# Nanobody swaps against a Phenylobacterium DUF2188 domain-containing protein

Target, the DUF2188 domain-containing protein: MSDSLPTSERSARYQLAFLTDEWEWEADLVAPGPDQARAAARQALLDLVRKEKPALACVTLLEGAVKVGVWDWVQEQAVWTPL

Starting binder, a 119-residue nanobody (VHH): EVQLVESGGGVVQPGGSLRLSCAASGFTFDDYTMSWVRQAPGKGPEWVSSITWFGDYTMYADSVKGRFTISRDNSKNTLYLQMNSLRPEDTALYYCAKDRKREIDFDRSSQGTLVTVSS

Folding the sequences together gives this model.
């Protein structure tokens, strides 16, 4: 409930969930608000696909336990689906 | 042969800081997620932090968030852990592990570096 301290020292407000056909991973994300978090999640998908050539790739943006949306890699484009 | 060599441990008072290093060889460092794991005396291993290979995307155990910072320098094949605001419960043997599919420590061959936090 209360905003006690800067989130980077206590817990991240956002998380990224990476999923490919071979593996999954999570990471903390610090962003000032939802628009910036969505953009950072898109960049994370781009970083992933640049380094890998997965058959399937997506990055889910979470705020706490709530899924905000998913960036999918479709036909060489990042496509956002709000959840 | 995969080799991971940890250093930077020591004895420090509560509230102090240490920086751990992990020198890696025998594999392509920047193709792997790297993790820190710790093991306190008489306890099982505990995951501490990870950093991905495809960008500096990090994750921390709740017990260390805000106090510890993981980083890597791919040009030096070296992983780091900056530990601030150390507490007695951080006392443990710290070691690094390569990981890619969340298989955190299926091949440990290193001695680790001991961190002791005591007054």
């Amino acid at each position: 409930m209360s905003d006690s301290l800067p989130t980077s020292e206590r817990s991240a407000r956002y998380q990224l969930a990476f999923l490919t056909d071979e593996w999954e991973w999570e990471a903390d994300l610090v962003a000032p608000g939802p628009d910036q978090a969505r953009a950072a999640a898109r960049q994370a998908l781009l970083d992933l696909v640049r380094k890998e050539k997965p058959a399937l790739a997506c990055v889910t943006l979470l705020e706490g336990a709530v899924k905000v949306g998913v960036w999918d890699w479709v036909q060489e484009q990042a496509v956002w689906t709000p959840l | 042969e995969v080799q991971l060599v940890e250093s930077g441990g020591g004895v420090v008072q509560p509230g102090g800081s240490l920086r751990l290093s992990c020198a890696a060889s025998g594999f392509t460092f920047d193709d792997y997620t790297m993790s820190w794991v710790r093991q306190a005396p008489g306890k099982g291993p505990e995951w501490v932090s990870s950093i991905t290979w495809f960008g500096d995307y990090t994750m921390y155990a709740d017990s260390v968030k805000g106090r510890f910072t993981i980083s890597r320098d791919n040009s030096k094949n070296t992983l780091y852990l900056q530990m601030n605001s150390l507490r007695p419960e951080d006392t443990a043997l710290y070691y690094c592990a390569k990981d890619r599919k969340r298989e955190i420590d299926f091949d440990r061959s290193s001695q680790g570096t001991l961190v002791t936090v005591s007054s």

The site spanned the target's strand residues Leu16, Phe18 and Glu24 to Asp28, the loop residue Trp23, and a helix face from Gln43 to Glu52. In the starting design, binder Trp53, Phe54 and Tyr57 lay against the helix and nearby hydrophobic residues, while binder Thr58, Tyr60 and Lys65 held target Asp28.

All structures and effects on binding were computed, so they are plausible estimates and not measurements. Residues are numbered sequentially along each chain, not by an antibody scheme.

## Trial 1: T52D/R102Y

The binder bearing T52D/R102Y was predicted to stick to the target worse than the starting design. Binder Thr52 and Arg102 had both touched target Trp25, and the arginine had formed a salt bridge with target Glu26. The variant could not be placed reliably. A carboxylate beside the indole or the lost charge pair may have been responsible.

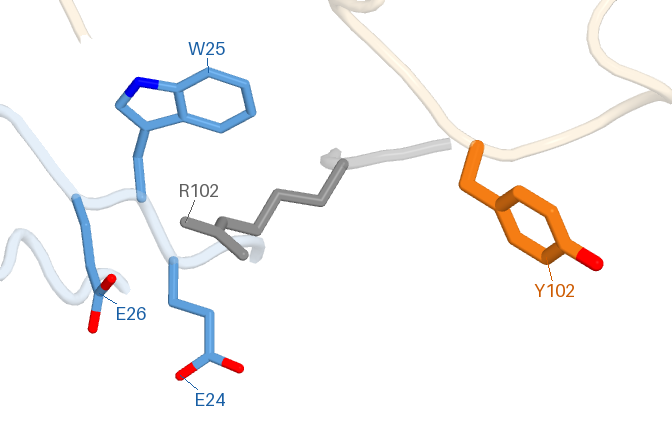
R102Y laid onto the earlier pose, with the old side chain gray, the new one orange and target Glu24, Trp25 and Glu26 blue. The close-ups each come from a single predicted structure, whose polar contacts are dashed; the text counts only contacts that most of the models share.

## Trial 2: Y57N/R102Y

With Y57N/R102Y, the modelled binder held the target less firmly. Binder Tyr57 had nestled against target Leu16, Phe18, Ala44 and Asp47 and hydrogen-bonded to the aspartate. Asparagine was probably too small to do the same, but the pose was uncertain and neither swap was isolated.

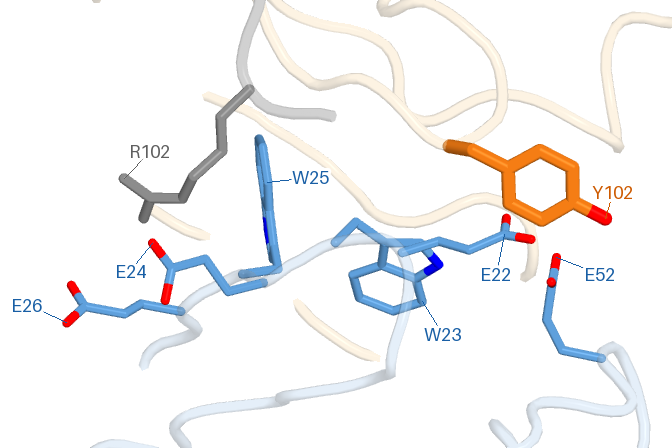
R102Y laid onto the earlier pose, near target Trp23, Trp25 and Glu26.

## Trial 3: M59T

The M59T swap boosted predicted affinity and was carried forward. Binder Met59 had leaned on target Glu26, whereas Thr59 hydrogen-bonded to target Asp28. A short side chain with a hydroxyl plausibly suited this acidic strand better than a long, nonpolar one.

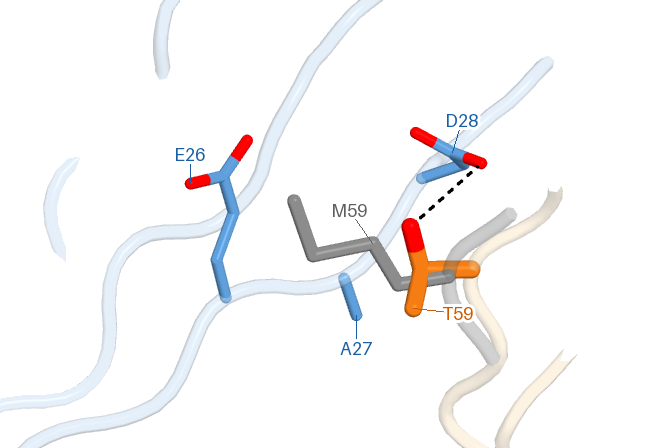
M59T beside target Glu26, Ala27 and Asp28.

## Trial 4: T52L/R100K

When T52L/R100K was introduced, computed binding improved, and both swaps were kept. Binder Leu52 retained threonine's contact with target Trp25 and also reached target Phe18. Binder Trp53 and Thr59 gained packing against target Trp25 and Asp28, respectively.

Binder Arg100 had paired with target Glu52 at the start but had no stable partner by this stage, and neither did Lys100. Leucine filling the space between two aromatic rings was the likelier explanation, though it was not tested alone.

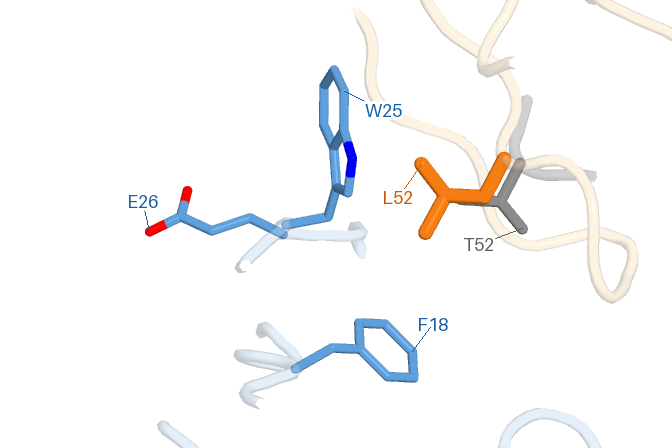
T52L beside target Phe18, Trp25 and Glu26.

## Trial 5: D30Y/K101W

The predicted verdict on D30Y/K101W was a greatly impaired binder. Binder position 30 only grazed target Lys51 with either residue, and Trp101 rested on target Trp23 as Lys101 had. Binder Thr59 lost its packing against target Asp28, but the contacts did not explain so large a drop.

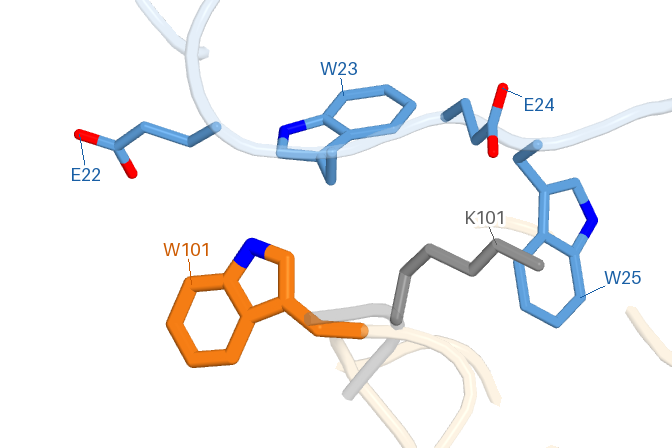
K101W near target Glu22, Trp23, Glu24 and Trp25.

## Trial 6: W53G/K101R

Introducing W53G/K101R sharply lowered predicted affinity. Binder Trp53 had contacted target Trp23, Trp25, Lys51 and Glu52, with a hydrogen bond to the glutamate, and binder Lys101 had touched the same Trp23. No dependable pose emerged. Glycine presumably left a gap where the indole had bridged strand and helix, although the arginine may also have contributed.

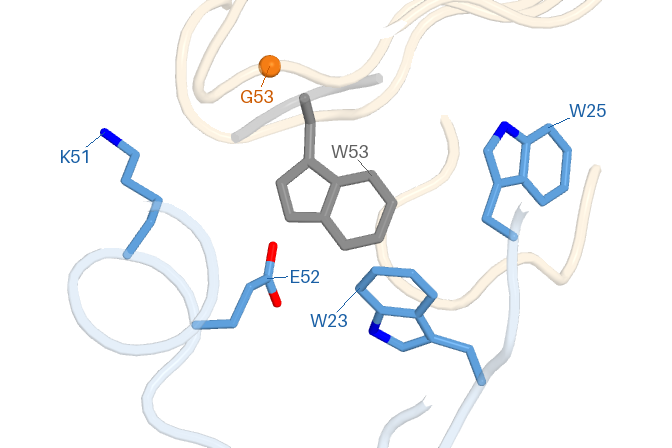
W53G among target Trp23, Trp25, Lys51 and Glu52.

## Trial 7: D30S/L52I

The binder bearing D30S/L52I was expected to stick worse than the best design so far. Binder Ile52 still met target Phe18 and Trp25, and Ser30 brushed target Lys51 as Asp30 had, so the contacts gave no clear reason. Isoleucine's branching may have fitted the rings less well, or the negative charge near the lysine may have mattered.

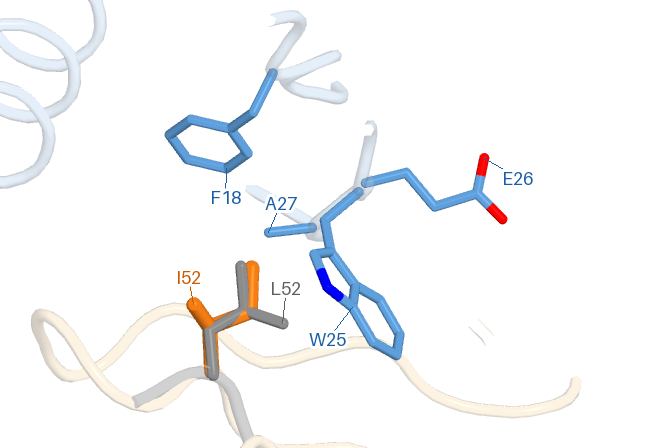
L52I beside target Phe18, Trp25, Glu26 and Ala27.

## Trial 8: T58N

With T58N, the modelled binder held the target about as firmly, and the swap was not kept. Binder position 58 bonded to target Asp28 backbone to backbone, which either residue could do. A salt bridge appeared between binder Asp30 and target Lys51 without an evident net benefit.

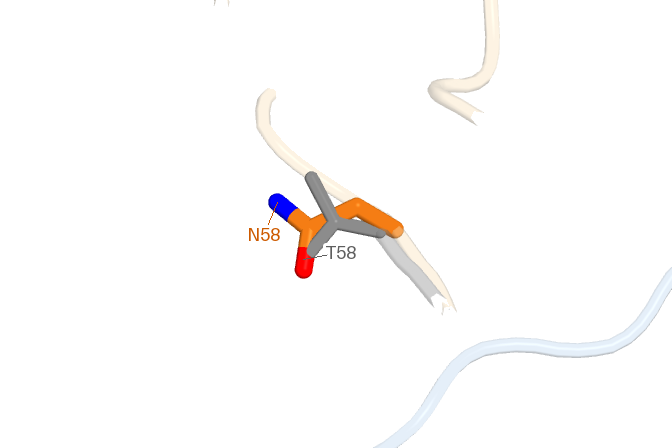
T58N, with no target residue close enough to be drawn.

## Trial 9: R102Y/I104R

The R102Y/I104R pair boosted predicted affinity and was carried forward. In the best design so far, neither binder Arg102 nor Ile104 had a persistent target contact. The new Arg104 lay against target Trp25 and formed a salt bridge with Glu26, the role Arg102 had played at the start, while Tyr102 only skimmed target Trp23, Glu24 and Trp25. Binder Lys101 gained a backbone hydrogen bond to target Trp25 and a salt bridge with target Glu52.

Arginine can cover an aromatic ring while pairing with an acid, which may have suited this strand. The two swaps were not separated, however, so the credit belonged to the pair.

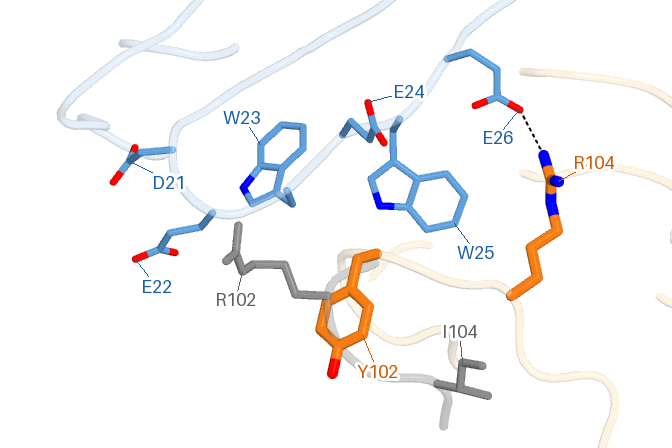
R102Y/I104R beside the target stretch from Asp21 to Glu26.

## Trial 10: Y57D/Y102W

Once Y57D/Y102W was introduced, computed binding weakened greatly, and the binder's placement became uncertain. Binder Tyr102 had made only glancing contacts, whereas Tyr57 had filled the space by target Leu16, Phe18 and Ala44. Aspartate there would have removed the ring and put a negative charge near target Asp47, a likely though unisolated cause.

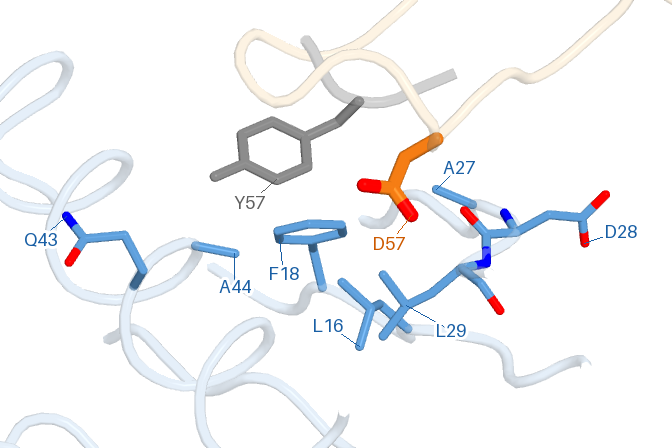
Y57D near target Leu16, Phe18, Asp28 and Ala44.

## Trial 11: Y57F

For Y57F, the predicted verdict was a severely impaired binder. No trustworthy pose was found, even though phenylalanine lacks only the hydroxyl of binder Tyr57. This single swap suggested that the hydrogen bond to target Asp47 was important and that the ring alone was not enough.

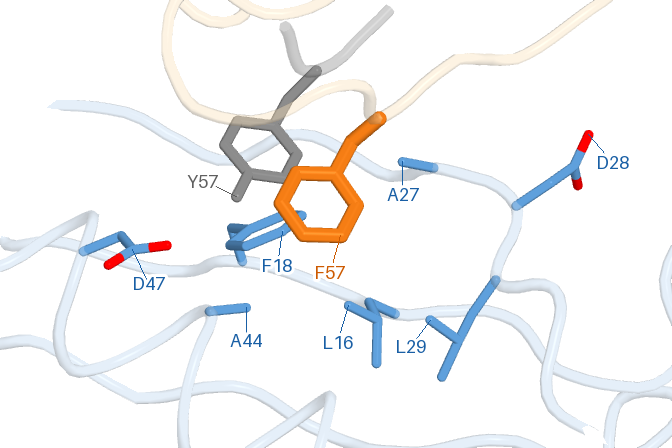
Y57F among target Leu16, Phe18, Ala44 and Asp47.

## Trial 12: W53G

Introducing W53G alone greatly lowered predicted affinity. Binder Gly53 kept none of tryptophan's contacts with target Trp23, Trp25, Lys51 and Glu52. Binder Thr59, Asp99 and Lys101 also lost their packing against target Ala27, Trp25 and Trp23, respectively. Binder Ser50 now touched target Trp25, and Tyr102 met target Trp23 and hydrogen-bonded to Glu52, but these gains apparently could not replace the indole.

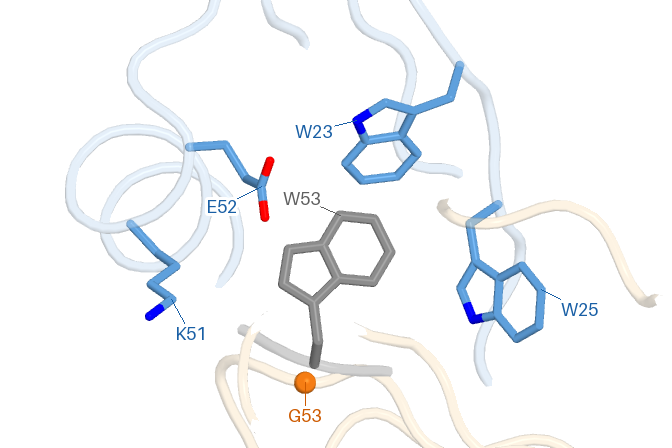
W53G beside target Trp23, Trp25, Lys51 and Glu52.

## Trial 13: Y57V/T58I

The binder bearing Y57V/T58I was predicted to stick far worse than the best design so far. Its position on the target was unresolved. Binder Ile58 could in principle have kept the backbone bond to target Asp28, but Val57 offered neither tyrosine's reach nor its hydroxyl, making it the likelier cause.

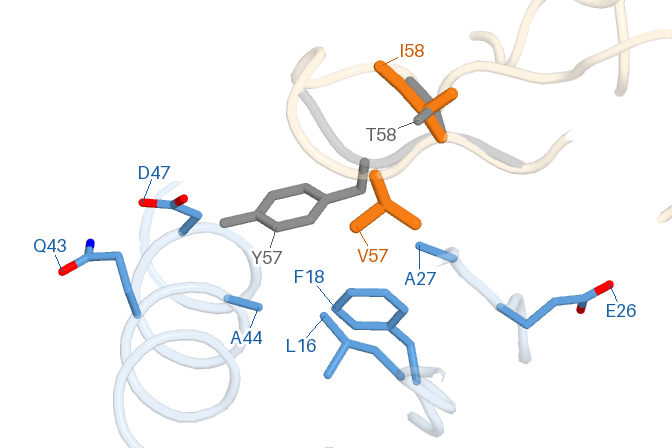
Y57V/T58I laid onto the earlier pose, near target Leu16, Phe18, Ala44 and Asp47.

## Trial 14: Y57Q/T59K

With Y57Q/T59K, the modelled binder held the target much less firmly and had no convincing pose. Glutamine at binder position 57 could donate a hydrogen bond but had no ring for target Leu16 and Phe18. Binder Thr59 had fitted along target Glu26, Ala27 and Asp28, where lysine may have been too long despite its complementary charge.

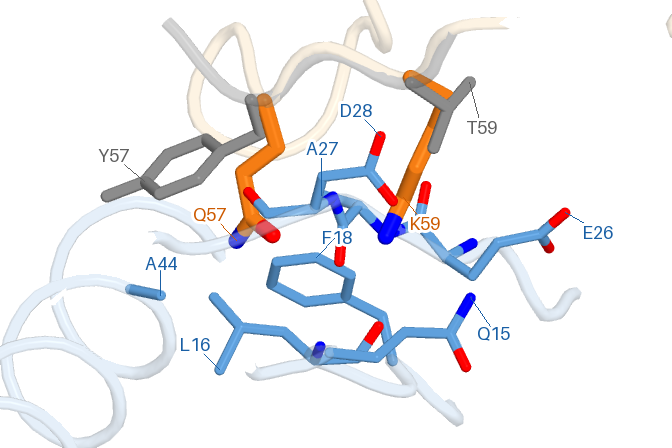
Y57Q/T59K laid onto the earlier pose, near target Leu16, Phe18, Glu26 and Asp28.

## Trial 15: T58Q/D99W

The T58Q/D99W pair badly compromised predicted affinity. Binder Gln58 kept the backbone bond to target Asp28, and Trp99 touched target Trp25 as Asp99 had, but binder Arg104 lost its salt bridge with target Glu26. The bulky tryptophan may have displaced that arginine, which shared the same target ring.

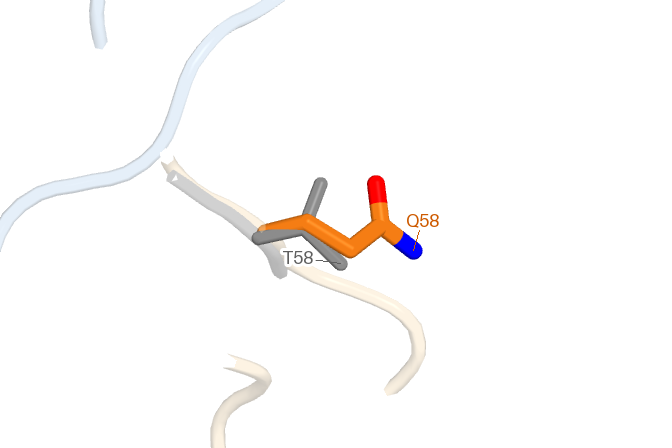
T58Q, with no target residue near enough to be drawn.

## Trial 16: K101Y/Y102L

When K101Y/Y102L was introduced, computed binding became far weaker. Binder Tyr101 still touched target Trp23 but lacked lysine's backbone hydrogen bond to target Trp25 and its salt bridge with Glu52. Binder Leu102 settled against target Trp25, while Arg104 lost its pairing with target Glu26. The added hydrophobic contact seemed a poor trade for these polar links.

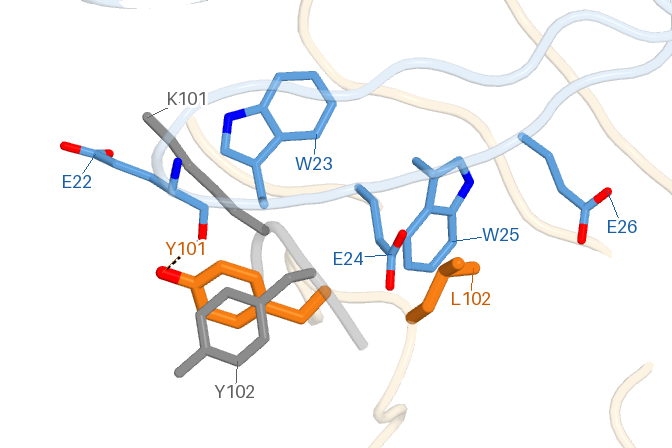
K101Y/Y102L near target Trp23, Trp25 and Glu26, with the old binder laid onto the new pose.

## Trial 17: D99I/K101V

The predicted verdict on D99I/K101V was a much poorer binder. The variant could not be positioned with confidence. Binder Asp99 had lain against target Trp25, and Lys101 had linked target Trp23, Trp25 and Glu52. Both became branched and nonpolar, and valine's inability to form a salt bridge may have been part of the cost.

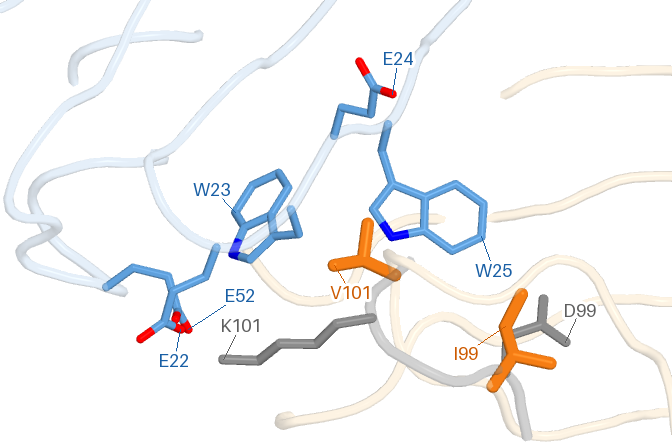
D99I/K101V laid onto the earlier pose, near target Trp23, Trp25 and Glu52.

## Trial 18: K101R

Introducing K101R lowered the expected affinity. Binder Arg101 preserved the salt bridge with target Glu52 but lost the packing against target Trp23 and the backbone bond to Trp25, although binder Tyr102 picked up contact with that Trp23. Positive charge alone seemed insufficient, and lysine's slimmer tip may have fitted better.

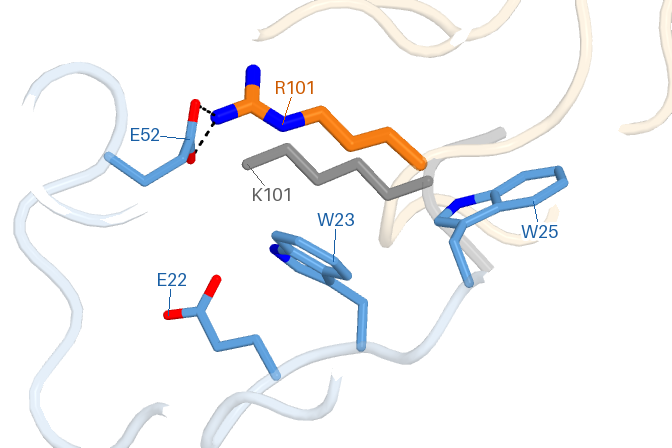
K101R among target Glu22, Trp23, Trp25 and Glu52.

## Trial 19: T33P/T59M

The binder bearing T33P/T59M was predicted to stick far worse than the best design so far. No reliable complex was obtained. Binder Thr33 had touched target Trp25, and proline may have distorted the backbone there. T59M reversed the favorable swap of trial 3, so both changes could have contributed.

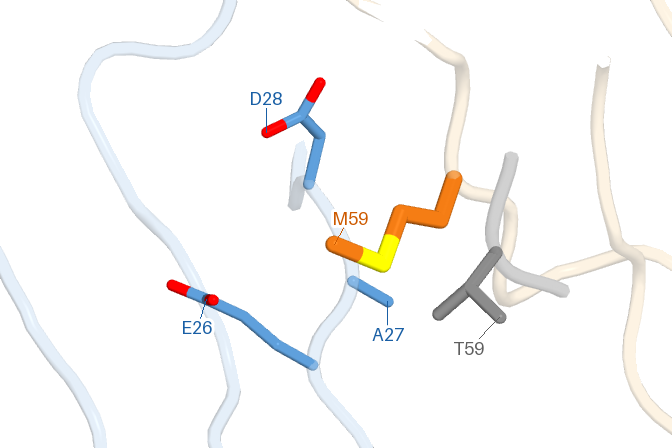
T59M beside target Glu26, Ala27 and Asp28.

## The final design: T52L/M59T/R100K/R102Y/I104R

The overall best design came from trial 9 and included the swaps from trials 3 and 4. Its predicted binding was far better than that of the starting design, and its interface was modelled with moderate confidence.

Final sequence: EVQLVESGGGVVQPGGSLRLSCAASGFTFDDYTMSWVRQAPGKGPEWVSSILWFGDYTTYADSVKGRFTISRDNSKNTLYLQMNSLRPEDTALYYCAKDKKYERDFDRSSQGTLVTVSS

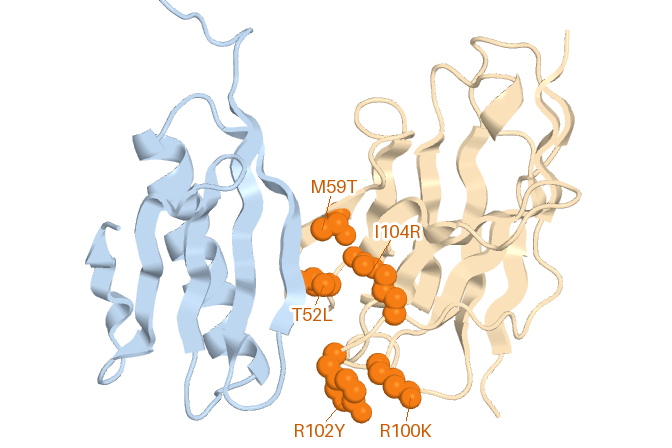
The whole final complex, with the target pale blue, the binder pale orange and the side chains that differ from the start as orange spheres.

## What this target wants from a binder

The predictions favored an aromatic core on the binder. Trp53 spanned target Trp23, Trp25 and Glu52, and Tyr57 set its ring against target Leu16 and Phe18 while hydrogen-bonding to Asp47. Binder Phe54, which was never varied, covered target Phe18, Trp23 and the helix. Beside this core, the best designs had leucine at binder position 52, against target Phe18 and Trp25.

Around the core, the predictions favored polar partners for the target's acids. Target Asp28 was met by a small threonine at binder position 59, by backbone bonds from positions 58 and 60, and by Lys65. Binder Lys101 and Arg104 each lay against a target tryptophan while pairing with a glutamate.

The predictions argued against removing binder Trp53, replacing Tyr57 even with phenylalanine, or replacing Lys101 even with arginine. Aspartate at binder position 52, proline at 33 and large hydrophobic residues at 99 also looked worth avoiding, though each was tried only alongside another swap.